Engineer: The target is 7,8-dihydroneopterin aldolase from Thermoclostridium stercorarium: MLKIKLNNMQFYGYHGVLPEEKKLGQIFQVDVVVYISEECIKNDNLENTVNYVEIYNIVKNEIENQRYNLIEFLAERIAEKIHSFYSKPITRIIVRIRKPSAPINGILDYAEVEVDKNYG
The starting nanobody is: QVQLVESGGGLAKPGGSLRLSCVATGTISKILAMGWYRQAPGKDRELVAEILRNGRIFYADSVKGRFTISRDDAKNAVYLQMSDLKSEDTAVYYCNIVSLPGYYPGGGLGDYWGQGTRVTVSS

The predicted pose of the binder on its target:
Amino acid sequence: MLKIKLNNMQFYGYHGVLPEEKKLGQIFQVDVVVYISEECIKNDNLENTVNYVEIYNIVKNEIENQRYNLIEFLAERIAEKIHSFYSKPITRIIVRIRKPSAPINGILDYAEVEVDKNYG
Amino acid sequence: QVQLVESGGGLAKPGGSLRLSCVATGTISKILAMGWYRQAPGKDRELVAEILRNGRIFYADSVKGRFTISRDDAKNAVYLQMSDLKSEDTAVYYCNIVSLPGYYPGGGLGDYWGQGTRVTVSS
């Protein structure tokens, strides 16, 4: 089993339910872990593998060019789009999204959601 | 050169129906997703419906049960059947197709957008 990890990707986006989130935006921090079946690594062939640059660009597009109310839904959409690209080699995707500037009346470092999707 | 051409918009009464069509004027390979977005005046663009490469479909809660997305892979076309239209459905509707960019670094996803087709629902 092979894992590809993209750690702490950072983008500016406008996701959230609150007016200030929609108007002002904030930084979102994203982790993606992709699990790949070992069958796909038998050959040194670029067409049979998962390209982390393409994963990065999928995440970038969803954070920067979409607007969702709930970051758990955003994480779900990211996972589904990655899997639809690479459905055969990918067996599991984990997406974590952090809001370090979450507008919560309280003190914490960040809010984080994680989706963990199994595809077989 | 790829262009997306939307059609089927127009004026409808509440409870009415419209069918939107979007056809690519060229070849798009390795399509990830095809979908419809809408933008009402003074509001942000929102996803209405999307069909992924693997056939999985998403609908926004506001249109679930009223709108149906479908596609024709041979024509690189996507359709939105809109039924039981409400005034809240008034917006410019945009077709979107996203494709795989290739294997080399520096490329991004192919992200194609139509110019939009206006839908107005008024009594």

Analyst: All structures and outcomes here are computed predictions, not measurements.

Engineer: Numbering each chain sequentially, how does the binder mutation p.Tyr103Thr change predicted binding?

Analyst: It leaves it about as is. Tyr103 in CDR3 rests against target Leu46, while threonine makes no lasting contact, so that contact seems dispensable. The starting design remains the parent.

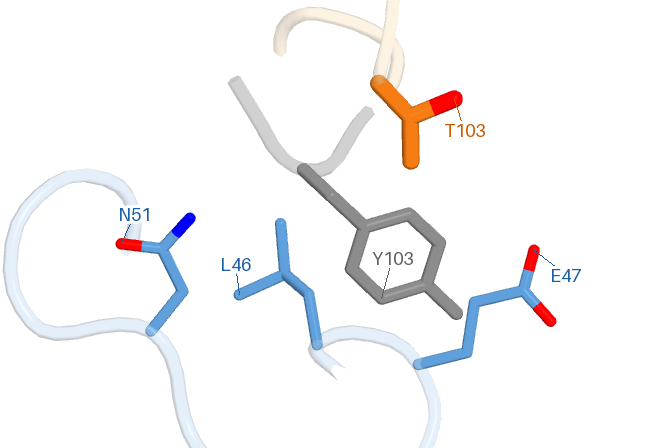
The p.Tyr103Thr site near target Leu46, Glu47 and Asn51, with the old side chain gray, the new one orange and target residues blue. The close-ups each come from a single predicted structure, whose polar contacts are dashed; the description keeps to bonds found in a majority of the models.

Engineer: Do p.Glu50Tyr, p.Ser99Glu and p.Gly102Leu together strengthen binding?

Analyst: No, predicted binding weakens greatly, and the binder cannot be placed reliably. In the parent, CDR2's Glu50 forms salt bridges with target Arg77 and Lys81. In CDR3, Gly102's backbone hydrogen-bonds to target Glu54, and Ser99 has no steady partner. Losing the charge pairing is a plausible cause, though not isolated.

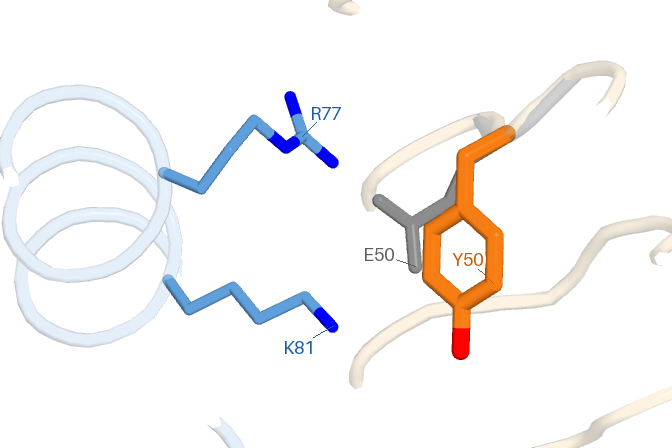
The p.Glu50Tyr site, laid onto the parent's pose, with target Arg77 and Lys81.

Engineer: Does the p.Leu52Phe variant bind more tightly than the parent?

Analyst: No, less tightly in the prediction, with an uncertain placement. Leu52 in CDR2 nestles against target Glu80, Lys81 and Ser84. A rigid aromatic ring may be too bulky for that stretch of helix.

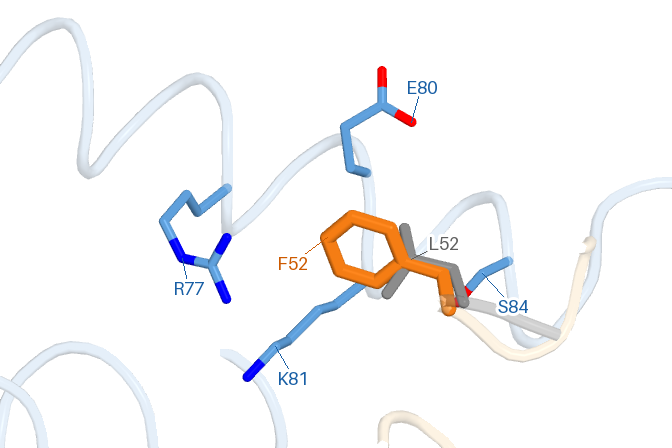
The p.Leu52Phe site with target Arg77, Glu80, Lys81 and Ser84.

Engineer: I'm deciding whether to order p.Leu32Phe with p.Leu52Asn and p.Asn54Met. Better or worse?

Analyst: Far worse by prediction, with no dependable binding geometry. CDR1's Leu32 normally meets target Lys81 and Phe85, and CDR2's Asn54 meets target Ser84. Crowding at binder position 32 or lost hydrophobic contact at 52 could be responsible.

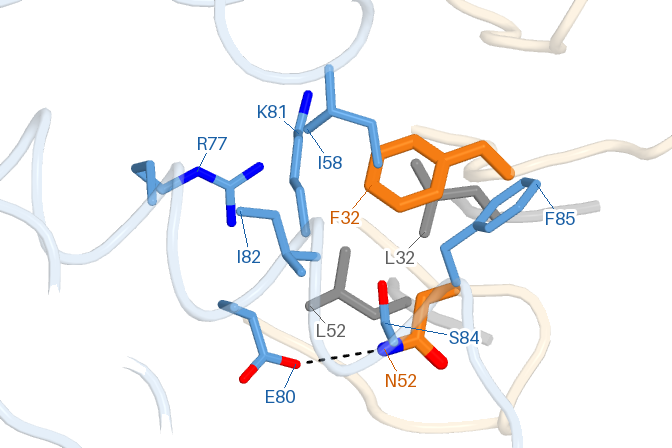
The p.Leu32Phe and p.Leu52Asn sites with target Ile58, Lys81, Ser84 and Phe85.

Engineer: What does p.Asn54Ser do on its own?

Analyst: It boosts predicted binding. Asparagine only leans on target Ser84, whereas serine adds side-chain and backbone hydrogen bonds to it. The backbone of binder Arg53 now bonds there too, suggesting that the smaller residue lets CDR2 settle closer. This becomes the parent.

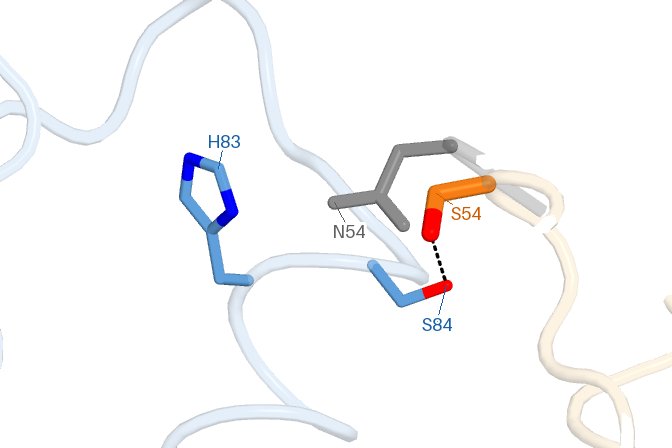
The p.Asn54Ser site with target His83 and Ser84.

Engineer: Do p.Arg53Thr, p.Pro105Gly and p.Asp111Asn bring stronger binding?

Analyst: No, predicted binding roughly matches the parent's, so they aren't kept. Thr53 only grazes target Ser84 and Phe85, giving up arginine's firmer contacts. In CDR3, Gly105 newly brushes target Val53, and residue 111 skims target Asn65 either way.

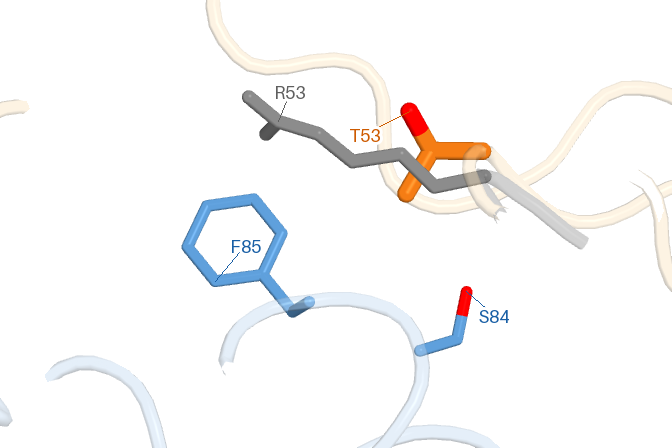
The p.Arg53Thr site with target Ser84 and Phe85.

Engineer: Does p.Glu50Gln bind more tightly?

Analyst: No, it is predicted to bind much less tightly, and no trustworthy complex emerges. Glutamine keeps glutamate's size but lacks the charge that pairs with target Arg77 and Lys81. This lone mutation strongly suggests those salt bridges anchor the binder.

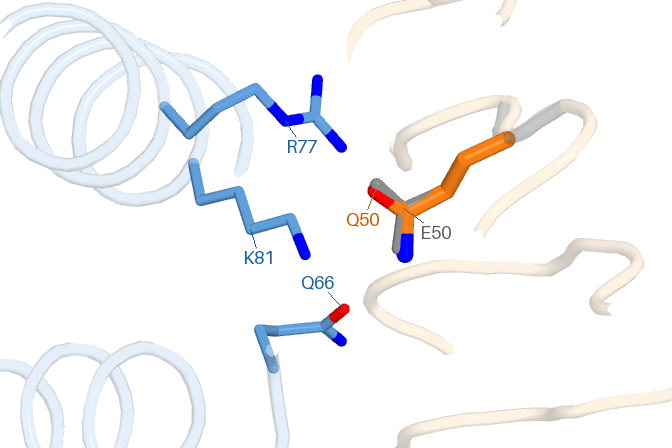
The p.Glu50Gln site, laid onto the parent's pose, with target Gln66, Arg77 and Lys81.

Engineer: Would p.Leu52Lys, p.Leu100Arg and p.Asp111Tyr be better or worse?

Analyst: Much worse; predicted binding drops and the placement is unreliable. Lys52 would bring positive charge beside target Lys81, and Arg100 replaces a CDR3 leucine covering target Asn57, Ile58 and Phe85. Either could hurt, as could a bulky tyrosine where Asp111 only skims the target.

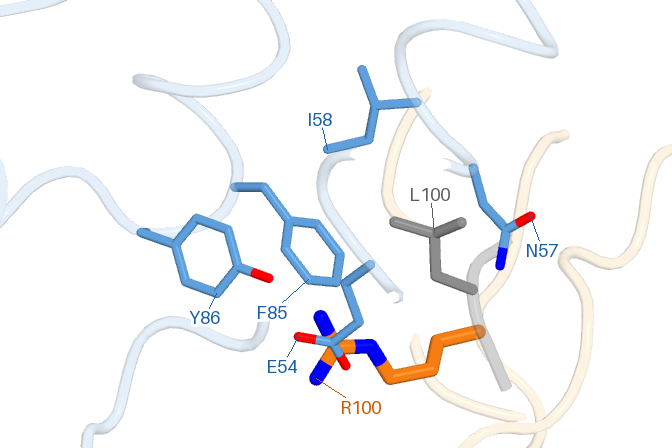
The p.Leu100Arg site, laid onto the parent's pose, with target Glu54, Asn57, Ile58 and Phe85.

Engineer: How do p.Leu32Val, p.Leu52Ile and p.Tyr103Met affect binding?

Analyst: They erode it in the prediction. Val32 keeps target Lys81 but loses Ile58 and Phe85. Ile52 loses target Ser84, as do Ser54's hydrogen bonds, while Met103 stays peripheral. New hydrogen bonds, from Glu50 to target Gln66 and Arg53 to the target Ser84 backbone, apparently don't compensate.

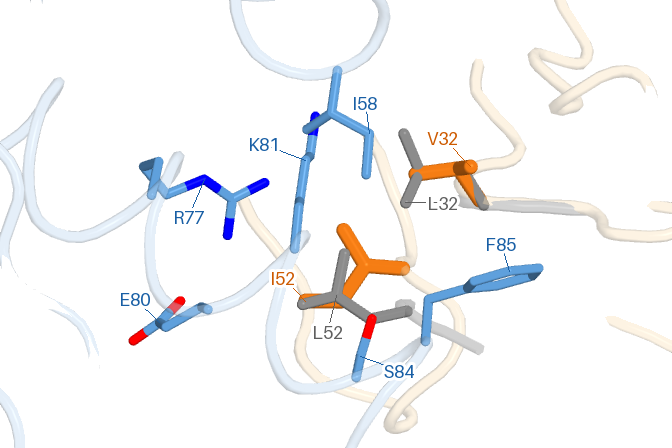
The p.Leu52Ile and p.Leu32Val sites with target Ile58, Lys81, Ser84 and Phe85.

Engineer: Does p.Gly102Ala strengthen binding?

Analyst: No, it is predicted to be level with the parent, which stays. Glycine now only brushes target Glu54. Alanine's backbone hydrogen-bonds to target Asn51, without evident benefit.

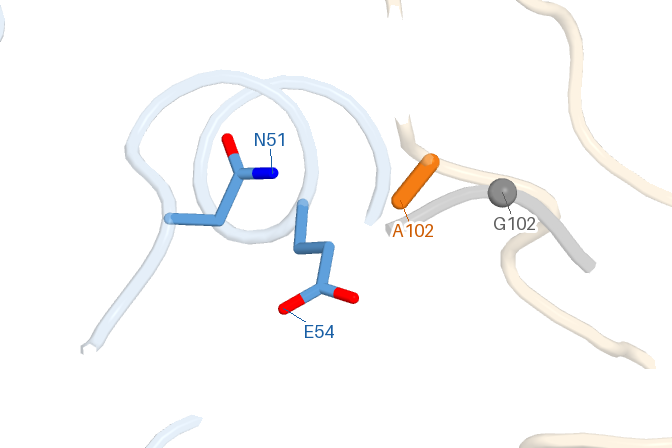
The p.Gly102Ala site with target Asn51 and Glu54.

Engineer: Does the variant with p.Gly107Thr, p.Leu109Val and p.Asp111Asn bind more tightly?

Analyst: Yes, more tightly by prediction, and all three CDR3 mutations carry forward. Residue 107 has no steady contact before or after, Val109 meets target Asn57 and Asn61 as leucine did, and Asn111 grazes target Asn61 as well as Asn65. These small differences don't explain the gain.

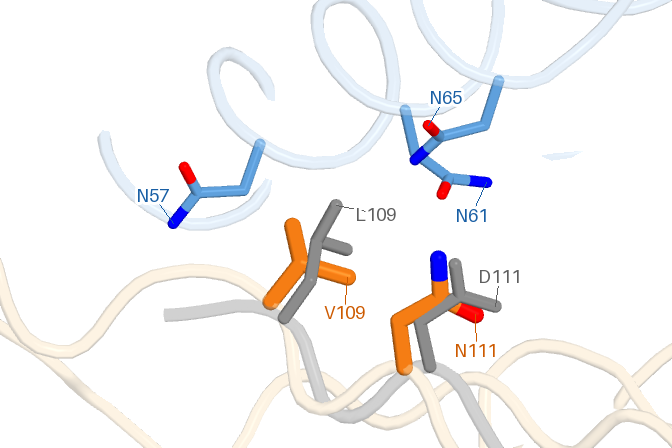
The p.Leu109Val and p.Asp111Asn sites with target Asn57, Asn61 and Asn65.

Engineer: If I order p.Ser54Asp, should I expect better or worse?

Analyst: Better; predicted binding improves, making this the parent. Aspartate stays against target Ser84, though without serine's hydrogen bonds in this model. Nearby in CDR2, Arg56 trades its salt bridge to target Glu80 for a hydrogen bond to His83 and contact with His83 and Ser84. The benefit may therefore be indirect.

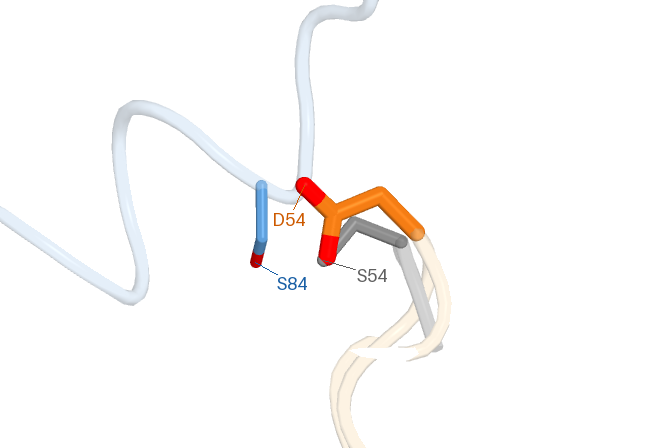
The p.Ser54Asp site with target Ser84.

Engineer: What is the effect of p.Leu32Ile, p.Val98Ala and p.Leu100Met?

Analyst: They raise predicted binding, and all enter the parent. Met100 keeps target Glu54, Ile58 and Phe85 and adds Asn57, perhaps through its flexible reach. Ile32 holds target Lys81 and Phe85 but releases Ile58, while residue 98 still just brushes target Asn61. Elsewhere, Arg56 regains target Glu80, framework Asp44 pairs with target Lys22, and Asn111 settles against target Asn65. No single mutation can be credited.

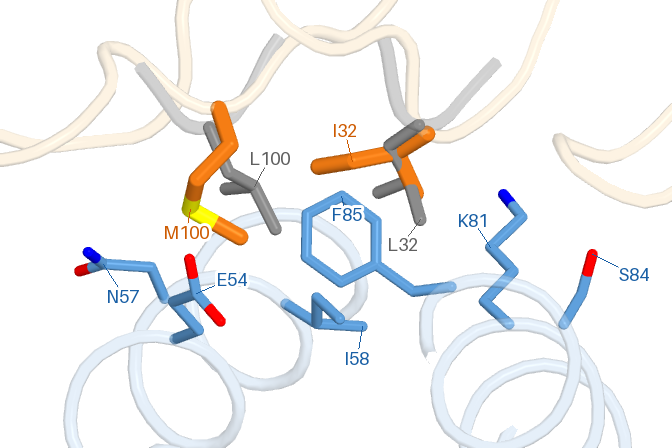
The p.Leu100Met and p.Leu32Ile sites with target Glu54, Asn57, Ile58, Lys81 and Phe85.

Engineer: Do p.Ile32Leu, p.Arg56Ala and p.Phe58Tyr give stronger binding?

Analyst: No, predicted binding weakens sharply. Ala56 loses arginine's hold on target Glu80, His83 and Ser84, and Asp44's salt bridge disappears. Tyr58 in CDR2 meets target Phe73 and Arg77 as phenylalanine did, and Leu32 swaps target Lys81 for Ile58. Since earlier parents tolerate Leu32, removing the arginine is the likeliest cause, though unproven.

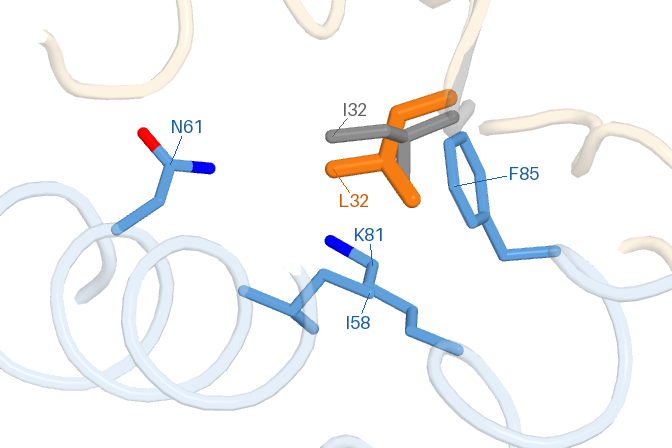
The p.Ile32Leu site with target Ile58, Asn61, Lys81 and Phe85.

Engineer: With p.Asp54Ser, p.Arg56Lys and p.Val109Ala, is binding tighter?

Analyst: No, about as tight in the prediction, so the parent stays. Lys56 keeps the salt bridge to target Glu80 but not the His83 and Ser84 contacts, hinting that charge matters most. Ser54 hydrogen-bonds to target Ser84, as Asp54 does in this parent. Ala109 lets go of target Asn57 and Asn61, but binder Pro101 and Gly110 pick them up.

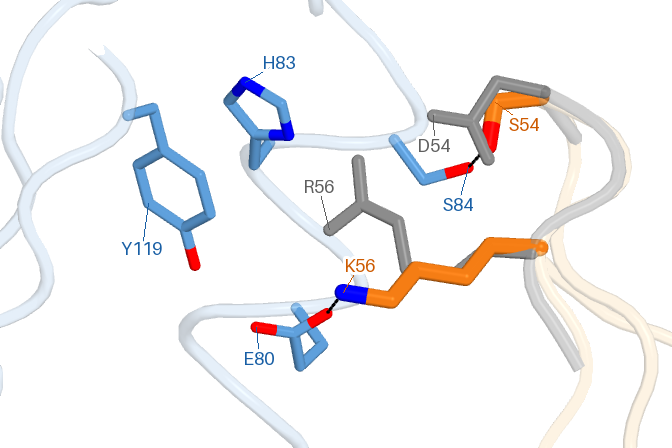
The p.Arg56Lys and p.Asp54Ser sites with target Glu80, His83 and Ser84.

Engineer: Is a variant carrying p.Ile32Thr, p.Phe58Asn and p.Asn111His better or worse?

Analyst: Far worse by prediction, with no convincing placement. Polar residues replace Ile32, beside target Lys81 and Phe85, and Phe58, beside target Phe73 and Arg77. Lost hydrophobic contact may explain it, though histidine could also disturb the fit at target Asn65.

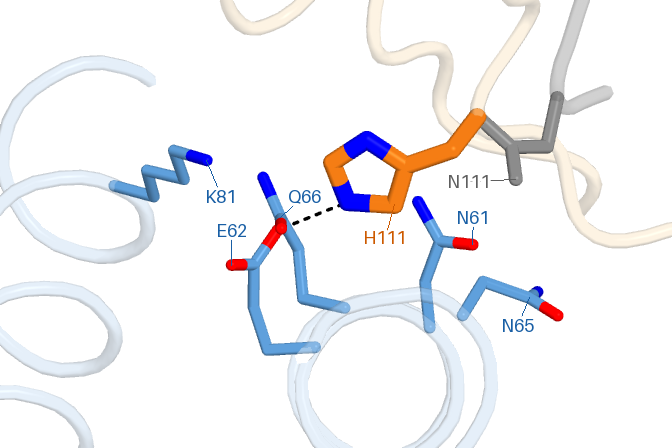
The p.Asn111His site with target Asn61, Glu62, Asn65 and Gln66.

Engineer: How does p.Ile32Arg change binding?

Analyst: It severely erodes predicted binding, and the binder's position becomes uncertain. Isoleucine lies against target Lys81 and Phe85. A long, positive side chain probably both crowds that spot and repels the lysine.

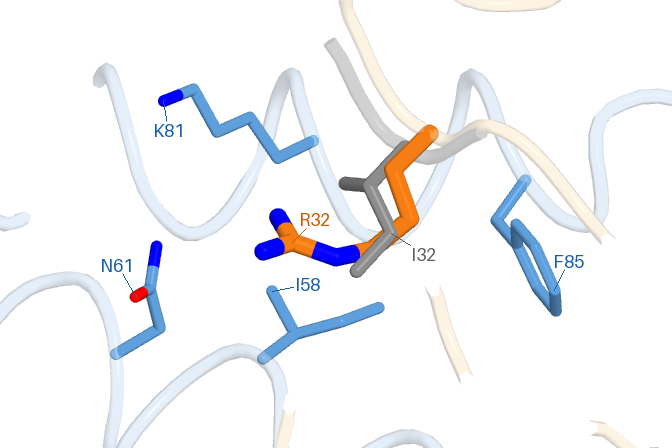
The p.Ile32Arg site with target Ile58, Asn61, Lys81 and Phe85.

Engineer: Which design comes out best overall?

Analyst: The one combining p.Leu32Ile, p.Asn54Asp, p.Val98Ala, p.Leu100Met, p.Gly107Thr, p.Leu109Val and p.Asp111Asn. It is predicted to bind far better than the start, with a confidently modelled interface.
Its sequence is: QVQLVESGGGLAKPGGSLRLSCVATGTISKIIAMGWYRQAPGKDRELVAEILRDGRIFYADSVKGRFTISRDDAKNAVYLQMSDLKSEDTAVYYCNIASMPGYYPGTGVGNYWGQGTRVTVSS

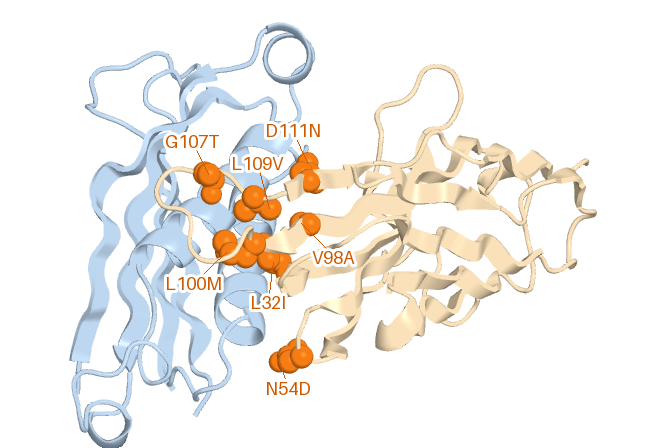
The whole final complex, with the target pale blue, the binder pale orange and side chains that differ from the start as orange spheres.

Engineer: What does this target want from a binder?

Analyst: The predictions favor a grip on the helix running from target Phe73 to Phe85, with matched charges. Binder position 50 needs a negative side chain facing target Arg77 and Lys81, and 56 appears to want a positive one for target Glu80. At binder position 54, serine or aspartate suits target Ser84.

Around these, they favor hydrophobic residues of the right size: isoleucine or leucine at 32, leucine at 52, phenylalanine at 58, and methionine or leucine at 100, over target Ile58 and Phe85. Binder positions 102 and 103 tolerate some change. Avoid neutralizing Glu50, putting a ring at 52 or placing arginine at 32. On evidence from combined mutations only, also avoid shortening Arg56 to alanine or making the hydrophobic positions polar.